Target, a DUF1877 family protein from a Gammaproteobacteria bacterium: MAELFMIGHPSRIEEVTADENPVDLFPCMNTLGIHVEARAQLYSLLTGVFLDDAMQLEPMMQQLTEDGPNIHLLDSSLTRQLADRDEDDIEELVGLWLECEPIEALELDGEDLSDFLFQLVHFCKTATQGDGLGVYLYSDG

Starting design, a 66-residue minibinder: SKEEKIRNLKIFLKSQSYRNGVNEKEAFSGLSEEELLELFEFYRKQGKTAEEVFELLLAEAEEKAQ

In silico complex, binder last:
Amino acid sequence: MAELFMIGHPSRIEEVTADENPVDLFPCMNTLGIHVEARAQLYSLLTGVFLDDAMQLEPMMQQLTEDGPNIHLLDSSLTRQLADRDEDDIEELVGLWLECEPIEALELDGEDLSDFLFQLVHFCKTATQGDGLGVYLYSDG
Amino acid sequence: SKEEKIRNLKIFLKSQSYRNGVNEKEAFSGLSEEELLELFEFYRKQGKTAEEVFELLLAEAEEKAQ
Repeated sequence: MAELFMIGHPSRIEEVTADENPVDLFPCMNTLGIHVEARAQLYSLLTGVFLDDAMQLEPMMQQLTEDGPNIHLLDSSLTRQLADRDEDDIEELVGLWLECEPIEALELDGEDLSDFLFQLVHFCKTATQGDGLGVYLYSDG
Repeated sequence: SKEEKIRNLKIFLKSQSYRNGVNEKEAFSGLSEEELLELFEFYRKQGKTAEEVFELLLAEAEEKAQ
């Protein structure tokens, strides 16, 4: 099951049910199997915070059923920091991120990570330019 | 676990070096990974901020390199 980032208003996100497909409701992007620990490494690289604090930057906002799916909110300060990255920043961050052990295990190459990060940066930029929009993570567990 | 602690250390050094414009490999060549881990955990246990820990590790590495 693929996890998805999505852009939405909190009031619309609150109305999501377990029977709905987020891709029908919101702009979405695929996480490419890049799991929470690998994403936290990226967030730590960008923000300078300790890795275990970076693990908390996608707090769960909703659990749609007892067994999921779950909706998490990407921290708003992190979203702004991602949105502010230009192409040179992205290239440098990808280079650093590729050296992280969990990324090596995922068998993703630099082009894959660059495409992911560029898309995520664009996603965050879109959200910060909209009125009341946030970046959310839809996780089926 | 020790593997988790080393991962935390490595990400921290990359992150802070990137943010501060520091060449990580050059700046910390004077200390082993194990020495850096011990100092990292020591300063974190004291409640130092990320920025404080980084500056202290840099100072330790510079002193060792002399």

The site centred on target residues Gln41 to Asp52, including a loop from Gly48 to Phe50, and on a second stretch from Glu92 to Glu101. Binder helix 1 lay across both, while helices 3 and 4 met target Phe50. All structures and binding effects described here were computed, and none was measured. Each mutant was built on the reference, the best design up to that point, and every substitution was in the binder.

## Mutant 1

The substitutions were alanine in place of Asn8, isoleucine in place of Arg19 and phenylalanine in place of Val53. Affinity was estimated to be lower than that of the starting design, which remained the reference.

Asn8 had rested against target Leu51, and Val53 against target Phe50. Arg19 had hydrogen-bonded to the target backbone at Leu46 and Thr47, which an isoleucine side chain cannot do. The mutant could not be placed reliably, so the cause stayed uncertain.

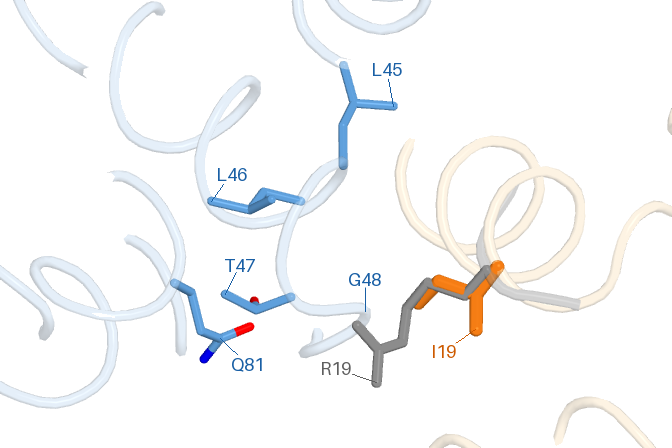
Isoleucine (orange) in place of binder Arg19 (gray), with target residues including Leu46 and Thr47 in blue. In every panel, a dashed line is a polar contact in that particular model; only those that persist from model to model count as bonds in the text.

## Mutant 2

Methionine went in place of Ile11, phenylalanine in place of Gln16 and glycine in place of Phe40. The set was predicted to make a poorer binder than the reference and was dropped.

Ile11 had contacted target Gln41 and Cys100, Gln16 had hydrogen-bonded to the backbone of target Gly48, and Phe40 had leaned on target Phe50. The new contacts were unclear, but the mutant had given up both an amide donor and an aromatic partner for that ring.

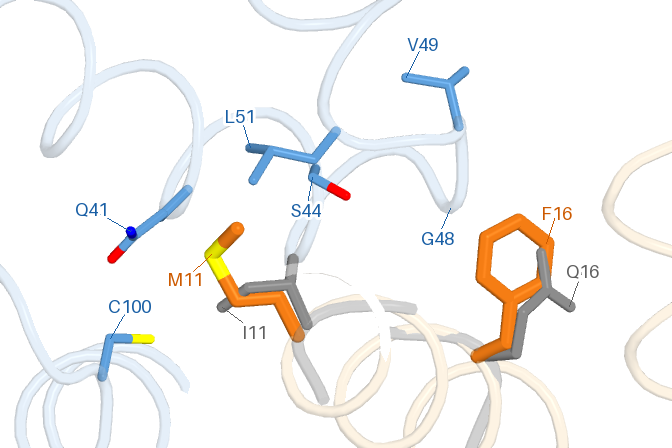
Methionine in place of Ile11 and phenylalanine in place of Gln16, overlaid on the reference pose near target Gln41, Gly48 and Cys100.

## Mutant 3

This mutant carried tyrosine in place of Lys14 and leucine in place of Val53. Predicted affinity was reduced, and the reference stood.

Lys14 had formed a salt bridge with target Glu99, a pairing unavailable to neutral tyrosine. Leucine kept position 53 hydrophobic but may have crowded target Phe50. Without a dependable model of the complex, neither explanation could be preferred.

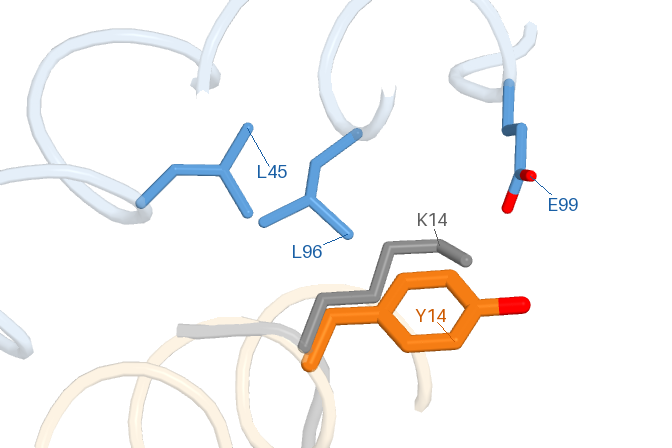
Tyrosine in place of Lys14, with target Leu45, Leu96 and Glu99.

## Mutant 4

Threonine was put in place of Ser15 and isoleucine in place of Thr49. With both included, the binder was expected to fall far short of the reference, and neither was kept.

Ser15 had sat against target Leu45 and hydrogen-bonded to the target backbone at Ser44 and Gly48, whereas Thr49, in a loop, had only grazed target Phe50. Threonine retains a hydroxyl, so its extra methyl may have lacked room, although no clear binding geometry emerged to confirm this.

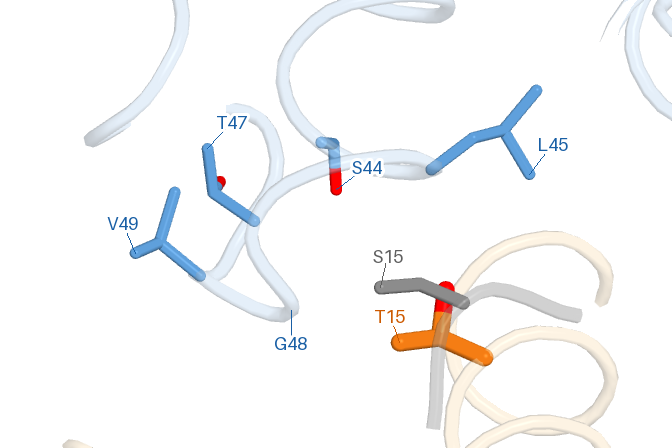
Threonine in place of Ser15, superimposed on the reference pose beside target Ser44, Leu45 and Gly48.

## Mutant 5

The substitutions were glutamate in place of Arg7, arginine in place of Tyr18 and serine in place of Ala50. This form was modelled as gripping the target more tightly, and it became the reference.

Arg18 preserved the tyrosine's packing against target Glu92, Leu93 and Leu96, while adding a salt bridge to that glutamate and hydrogen bonds to the target backbone at Leu45 and Leu46. Arginine suits such a mixed surface because its hydrocarbon stem ends in a charged, donor-rich group. Ser50 stayed against target Phe50 and gained a hydrogen bond to the backbone of target Gly48. Binder Ile11 also picked up contact with target Leu45.

Position 7 looked less favorable: it traded a salt bridge with target Glu37 for a hydrogen bond to target Gln41, and brought negative charge near target Glu101. The improvement could be credited only to the three together.

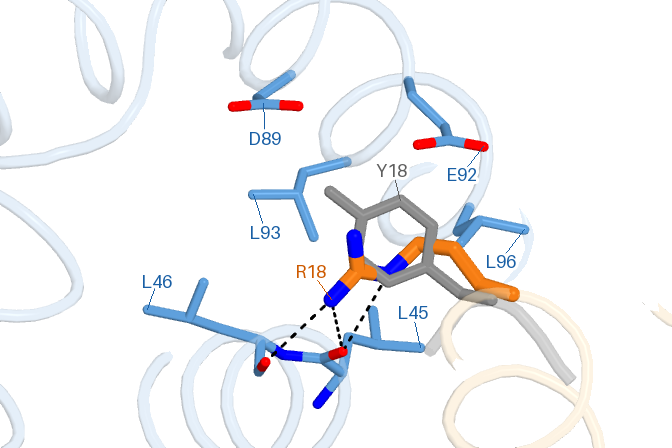
Arginine in place of Tyr18, with target Leu45, Leu46, Glu92, Leu93 and Leu96.

## Mutant 6

Lysine went in place of Ile6, arginine in place of Lys10 and proline in place of Ile11. With these, the binder was computed to underperform the new reference by a wide margin, and it was discarded.

Ile6 and Lys10 had made no lasting contact, but Ile11 had nestled against target Gln41, Leu45 and Cys100. Proline lacks the backbone NH that a helix relies on, making distortion of helix 1 plausible. The bound arrangement was unresolved.

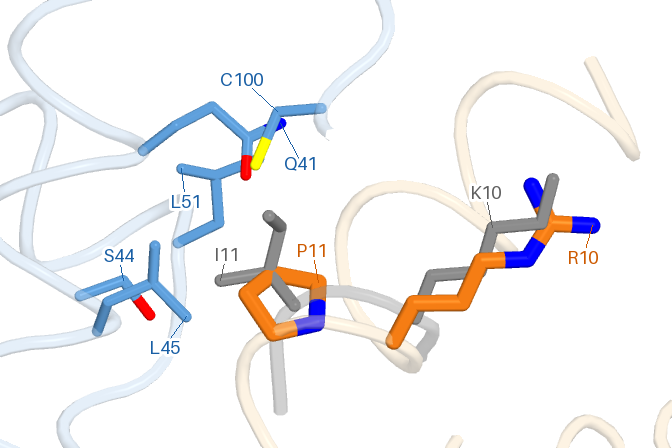
Proline in place of Ile11 and arginine in place of Lys10, with target Gln41, Leu45 and Cys100.

## Mutant 7

This mutant paired proline in place of Ile11 with lysine in place of Glu62. Its estimated affinity was far below that of the reference, which was retained.

Glu62, in helix 4, had no regular partner on the target. Suspicion therefore fell on the proline and the loss of Ile11 packing, though the modelled complex was too uncertain to interpret.

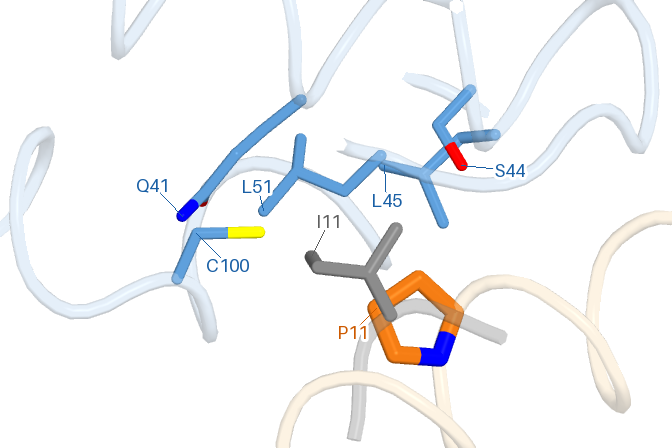
Proline in place of Ile11, with target Gln41, Ser44 and Leu45.

## Mutant 8

Proline in place of Ile11 came with glutamine in place of Arg19 and alanine in place of Ser29. The three were predicted to leave a much poorer binder and were not carried forward.

Arg19 had lain against target Thr47 and hydrogen-bonded to the backbone of target Leu46, which the shorter glutamine might not reach. Ser29 had made no persistent contact. No new contacts could be assigned, and the proline alone may have sufficed.

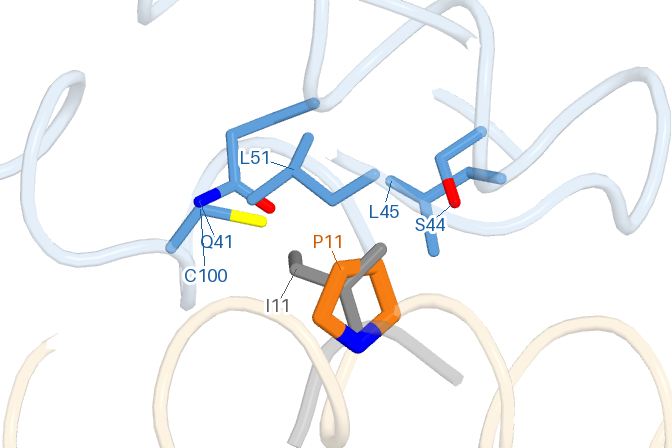
Proline in place of Ile11, with target Leu45, Leu51 and Cys100.

## Mutant 9

The substitutions were leucine in place of Phe12, lysine in place of Gln16 and asparagine in place of Thr49. Computed affinity was sharply reduced, leaving the reference unchanged.

Phe12 had pressed against target Phe50, which Thr49 merely brushed, and Gln16 had hydrogen-bonded to the backbone of target Gly48. Removing the ring and the amide together probably loosened two holds on the same target loop, though the mutant's placement was unreliable.

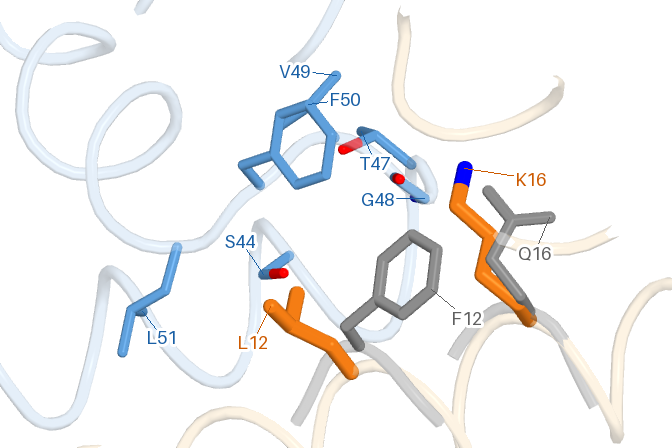
Leucine in place of Phe12 and lysine in place of Gln16, overlaid on the reference pose near target Gly48 and Phe50.

## Mutant 10

Proline was put in place of Ile11 and isoleucine in place of Lys14. As long as it carried this pair, the binder was expected to trail the reference badly, so the pair was dropped.

Besides the likely strain on helix 1, this mutant lost the charge that had paired with target Glu99. It yielded no convincing complex, and the cost of the isoleucine could not be separated from that of the proline.

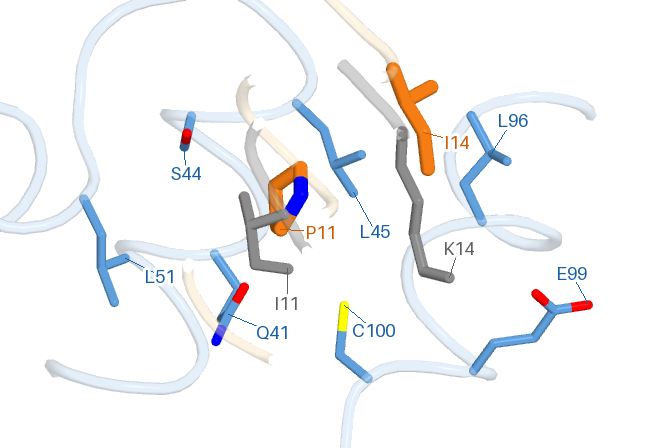
Proline in place of Ile11 and isoleucine in place of Lys14, with target Leu45, Glu99 and Cys100.

## Mutant 11

Arginine went in place of Lys14, glutamate in place of Lys48 and methionine in place of Ser50. This form was predicted to grip the target far less tightly and was set aside.

Arginine could in principle have kept the salt bridge to target Glu99, and Lys48 had only skimmed target Phe50. Methionine, however, put bulk beside that ring and lacked serine's hydroxyl for bonding to target Gly48. That made it a reasonable suspect, though no trustworthy structure was available.

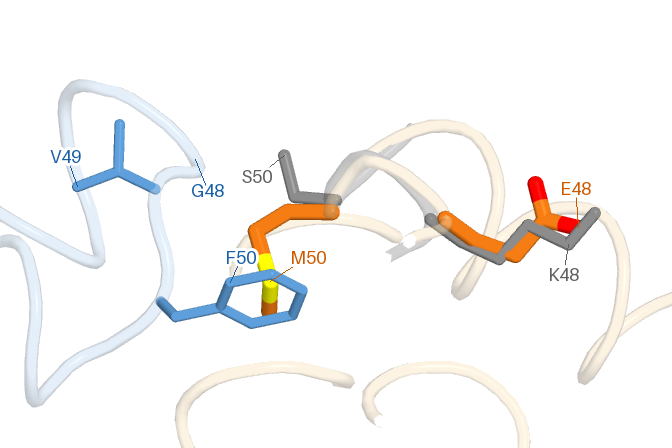
Methionine in place of Ser50 and glutamate in place of Lys48, superimposed on the reference pose by target Gly48, Val49 and Phe50.

## Mutant 12

This mutant had glutamate in place of Arg44 and proline in place of Val53. With both present, the binder was modelled as greatly underperforming the reference, which stood.

Both original residues had packed around target Phe50, and Arg44 had formed a salt bridge with target Asp52. Glutamate would tend to repel that aspartate, and proline could have bent helix 4. The new geometry was too doubtful to check either idea.

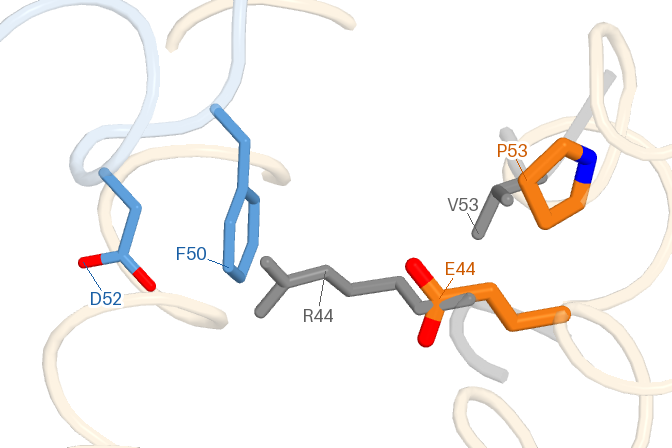
Glutamate in place of Arg44 and proline in place of Val53, with target Phe50 and Asp52.

## Mutant 13

The substitutions were tyrosine in place of Ser15 and leucine in place of Arg44. Affinity was estimated to be much lower than that of the reference, and both were rejected.

In the reference, Ser15 hydrogen-bonded to the target backbone at Ser44, Leu45 and Gly48, an approach probably too close for an aromatic ring. Leucine also removed the charge facing target Asp52. How this mutant would sit remained unknown.

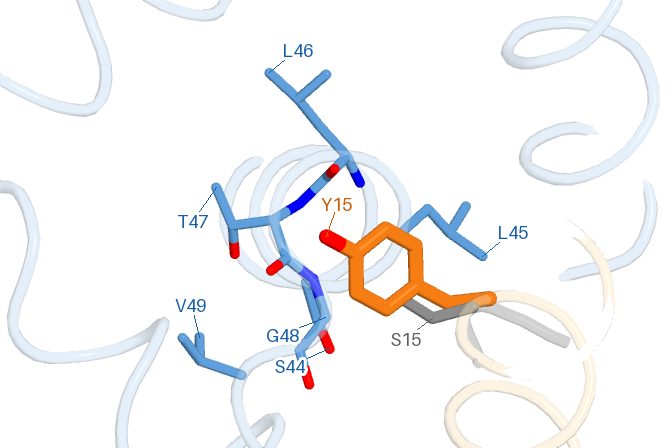
Tyrosine in place of Ser15, overlaid on the reference pose beside target Ser44, Leu45 and Gly48.

## Mutant 14

Leucine went in place of Phe12 and serine in place of Arg18. The result was predicted to be a poorer binder than the reference and was not kept.

Serine seemed too short to reproduce the arginine's salt bridge with target Glu92 or its coverage of target Leu93 and Leu96. Leucine offered target Phe50 less surface than Phe12 had. Both readings rested on the old contacts, since the new ones were indeterminate.

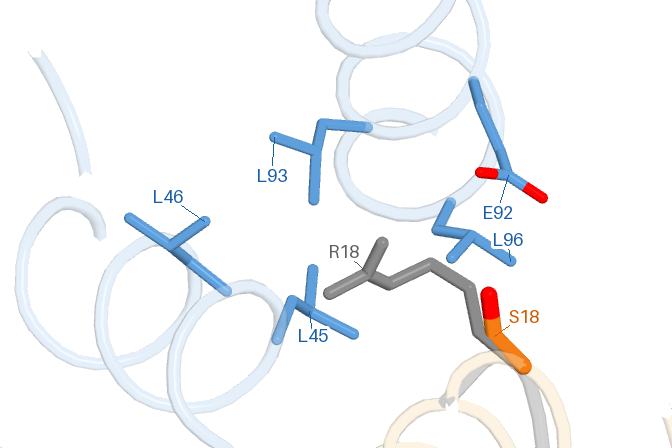
Serine in place of Arg18, superimposed on the reference pose near target Glu92, Leu93 and Leu96.

## Mutant 15

This mutant combined aspartate in place of Glu7 with asparagine in place of Ile11. Modelled affinity was greatly reduced, and the reference remained.

The shorter aspartate may have missed the hydrogen bond that Glu7 made with target Gln41. Asparagine put a polar amide where isoleucine had covered the nonpolar target residues Leu45 and Cys100. The complex was again poorly defined.

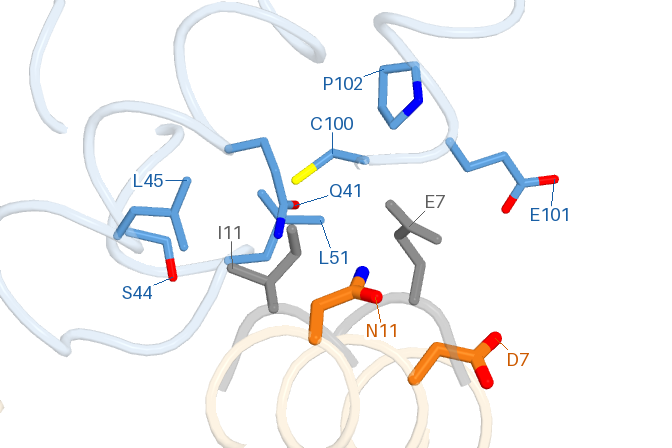
Asparagine in place of Ile11 and aspartate in place of Glu7, with target Gln41, Leu45, Cys100 and Glu101.

## Mutant 16

Arginine was put in place of Lys10 and glycine in place of Ser15. This form was computed to grip the target far more tightly, and it became the reference.

Arg10, like the lysine, made no sustained contact. Gly15 only lightly touched target Ser44, Leu45 and Gly48, giving up the serine's hydrogen bonds, and binder Arg18 lost its bond to the backbone of target Leu45. In exchange, binder Glu7 hydrogen-bonded to the backbone of target Glu101, while binder Lys14 and Gln16 gained packing against target Glu99 and Gly48, respectively.

Removing the side chain may have let helix 1 settle more snugly, consistent with the poor showing of the mutants carrying threonine or tyrosine there. Glycine was never tested alone, however, and the contacts did not fully explain so large a gain.

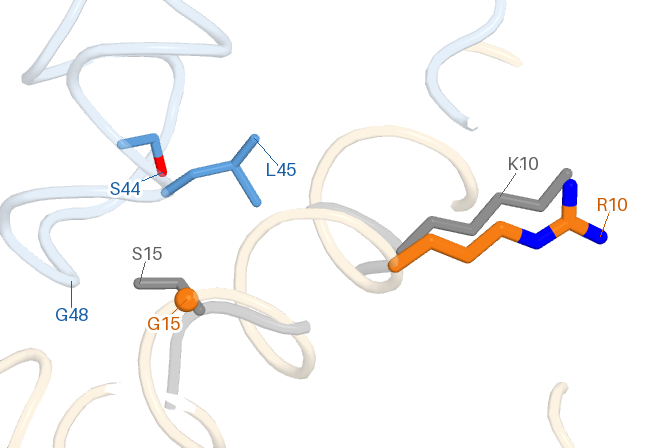
Glycine in place of Ser15 and arginine in place of Lys10, with target Ser44, Leu45 and Gly48.

## The final design

Mutant 16 was the best overall, with predicted binding far stronger than at the start. It carried Glu7, Arg18 and Ser50 from mutant 5, plus Arg10 and Gly15.

Final sequence: SKEEKIENLRIFLKGQSRRNGVNEKEAFSGLSEEELLELFEFYRKQGKTSEEVFELLLAEAEEKAQ

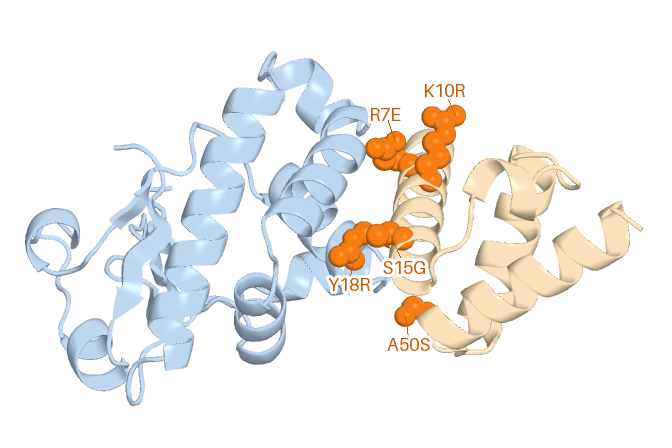
The final complex, with the target in pale blue, the binder in pale orange and side chains that differ from the start as orange spheres.

## What the predictions favored

Because substitutions always came in groups, preferences at single positions were inferred. Along binder helix 1, the predictions favored hydrophobic isoleucine at 11 against target Leu45 and Cys100, lysine at 14 opposite target Glu99, minimal bulk at 15, and a long, positive side chain at 18 reaching target Glu92. Binder Gln16 and Arg19 supplied hydrogen bonds to the target backbone from Leu46 to Gly48.

Target Phe50 was the other anchor, surrounded by the binder's aromatic Phe12 and Phe40, compact Val53, small polar Ser50, and Arg44, which also paired with target Asp52.

The predictions disfavored mutants that put proline in an interface helix, enlarged binder positions 15 or 53, placed a bulky residue at 50 or a polar one at 11, removed the aromatic rings around target Phe50, or gave up the positive charges facing target Asp52, Glu92 and Glu99.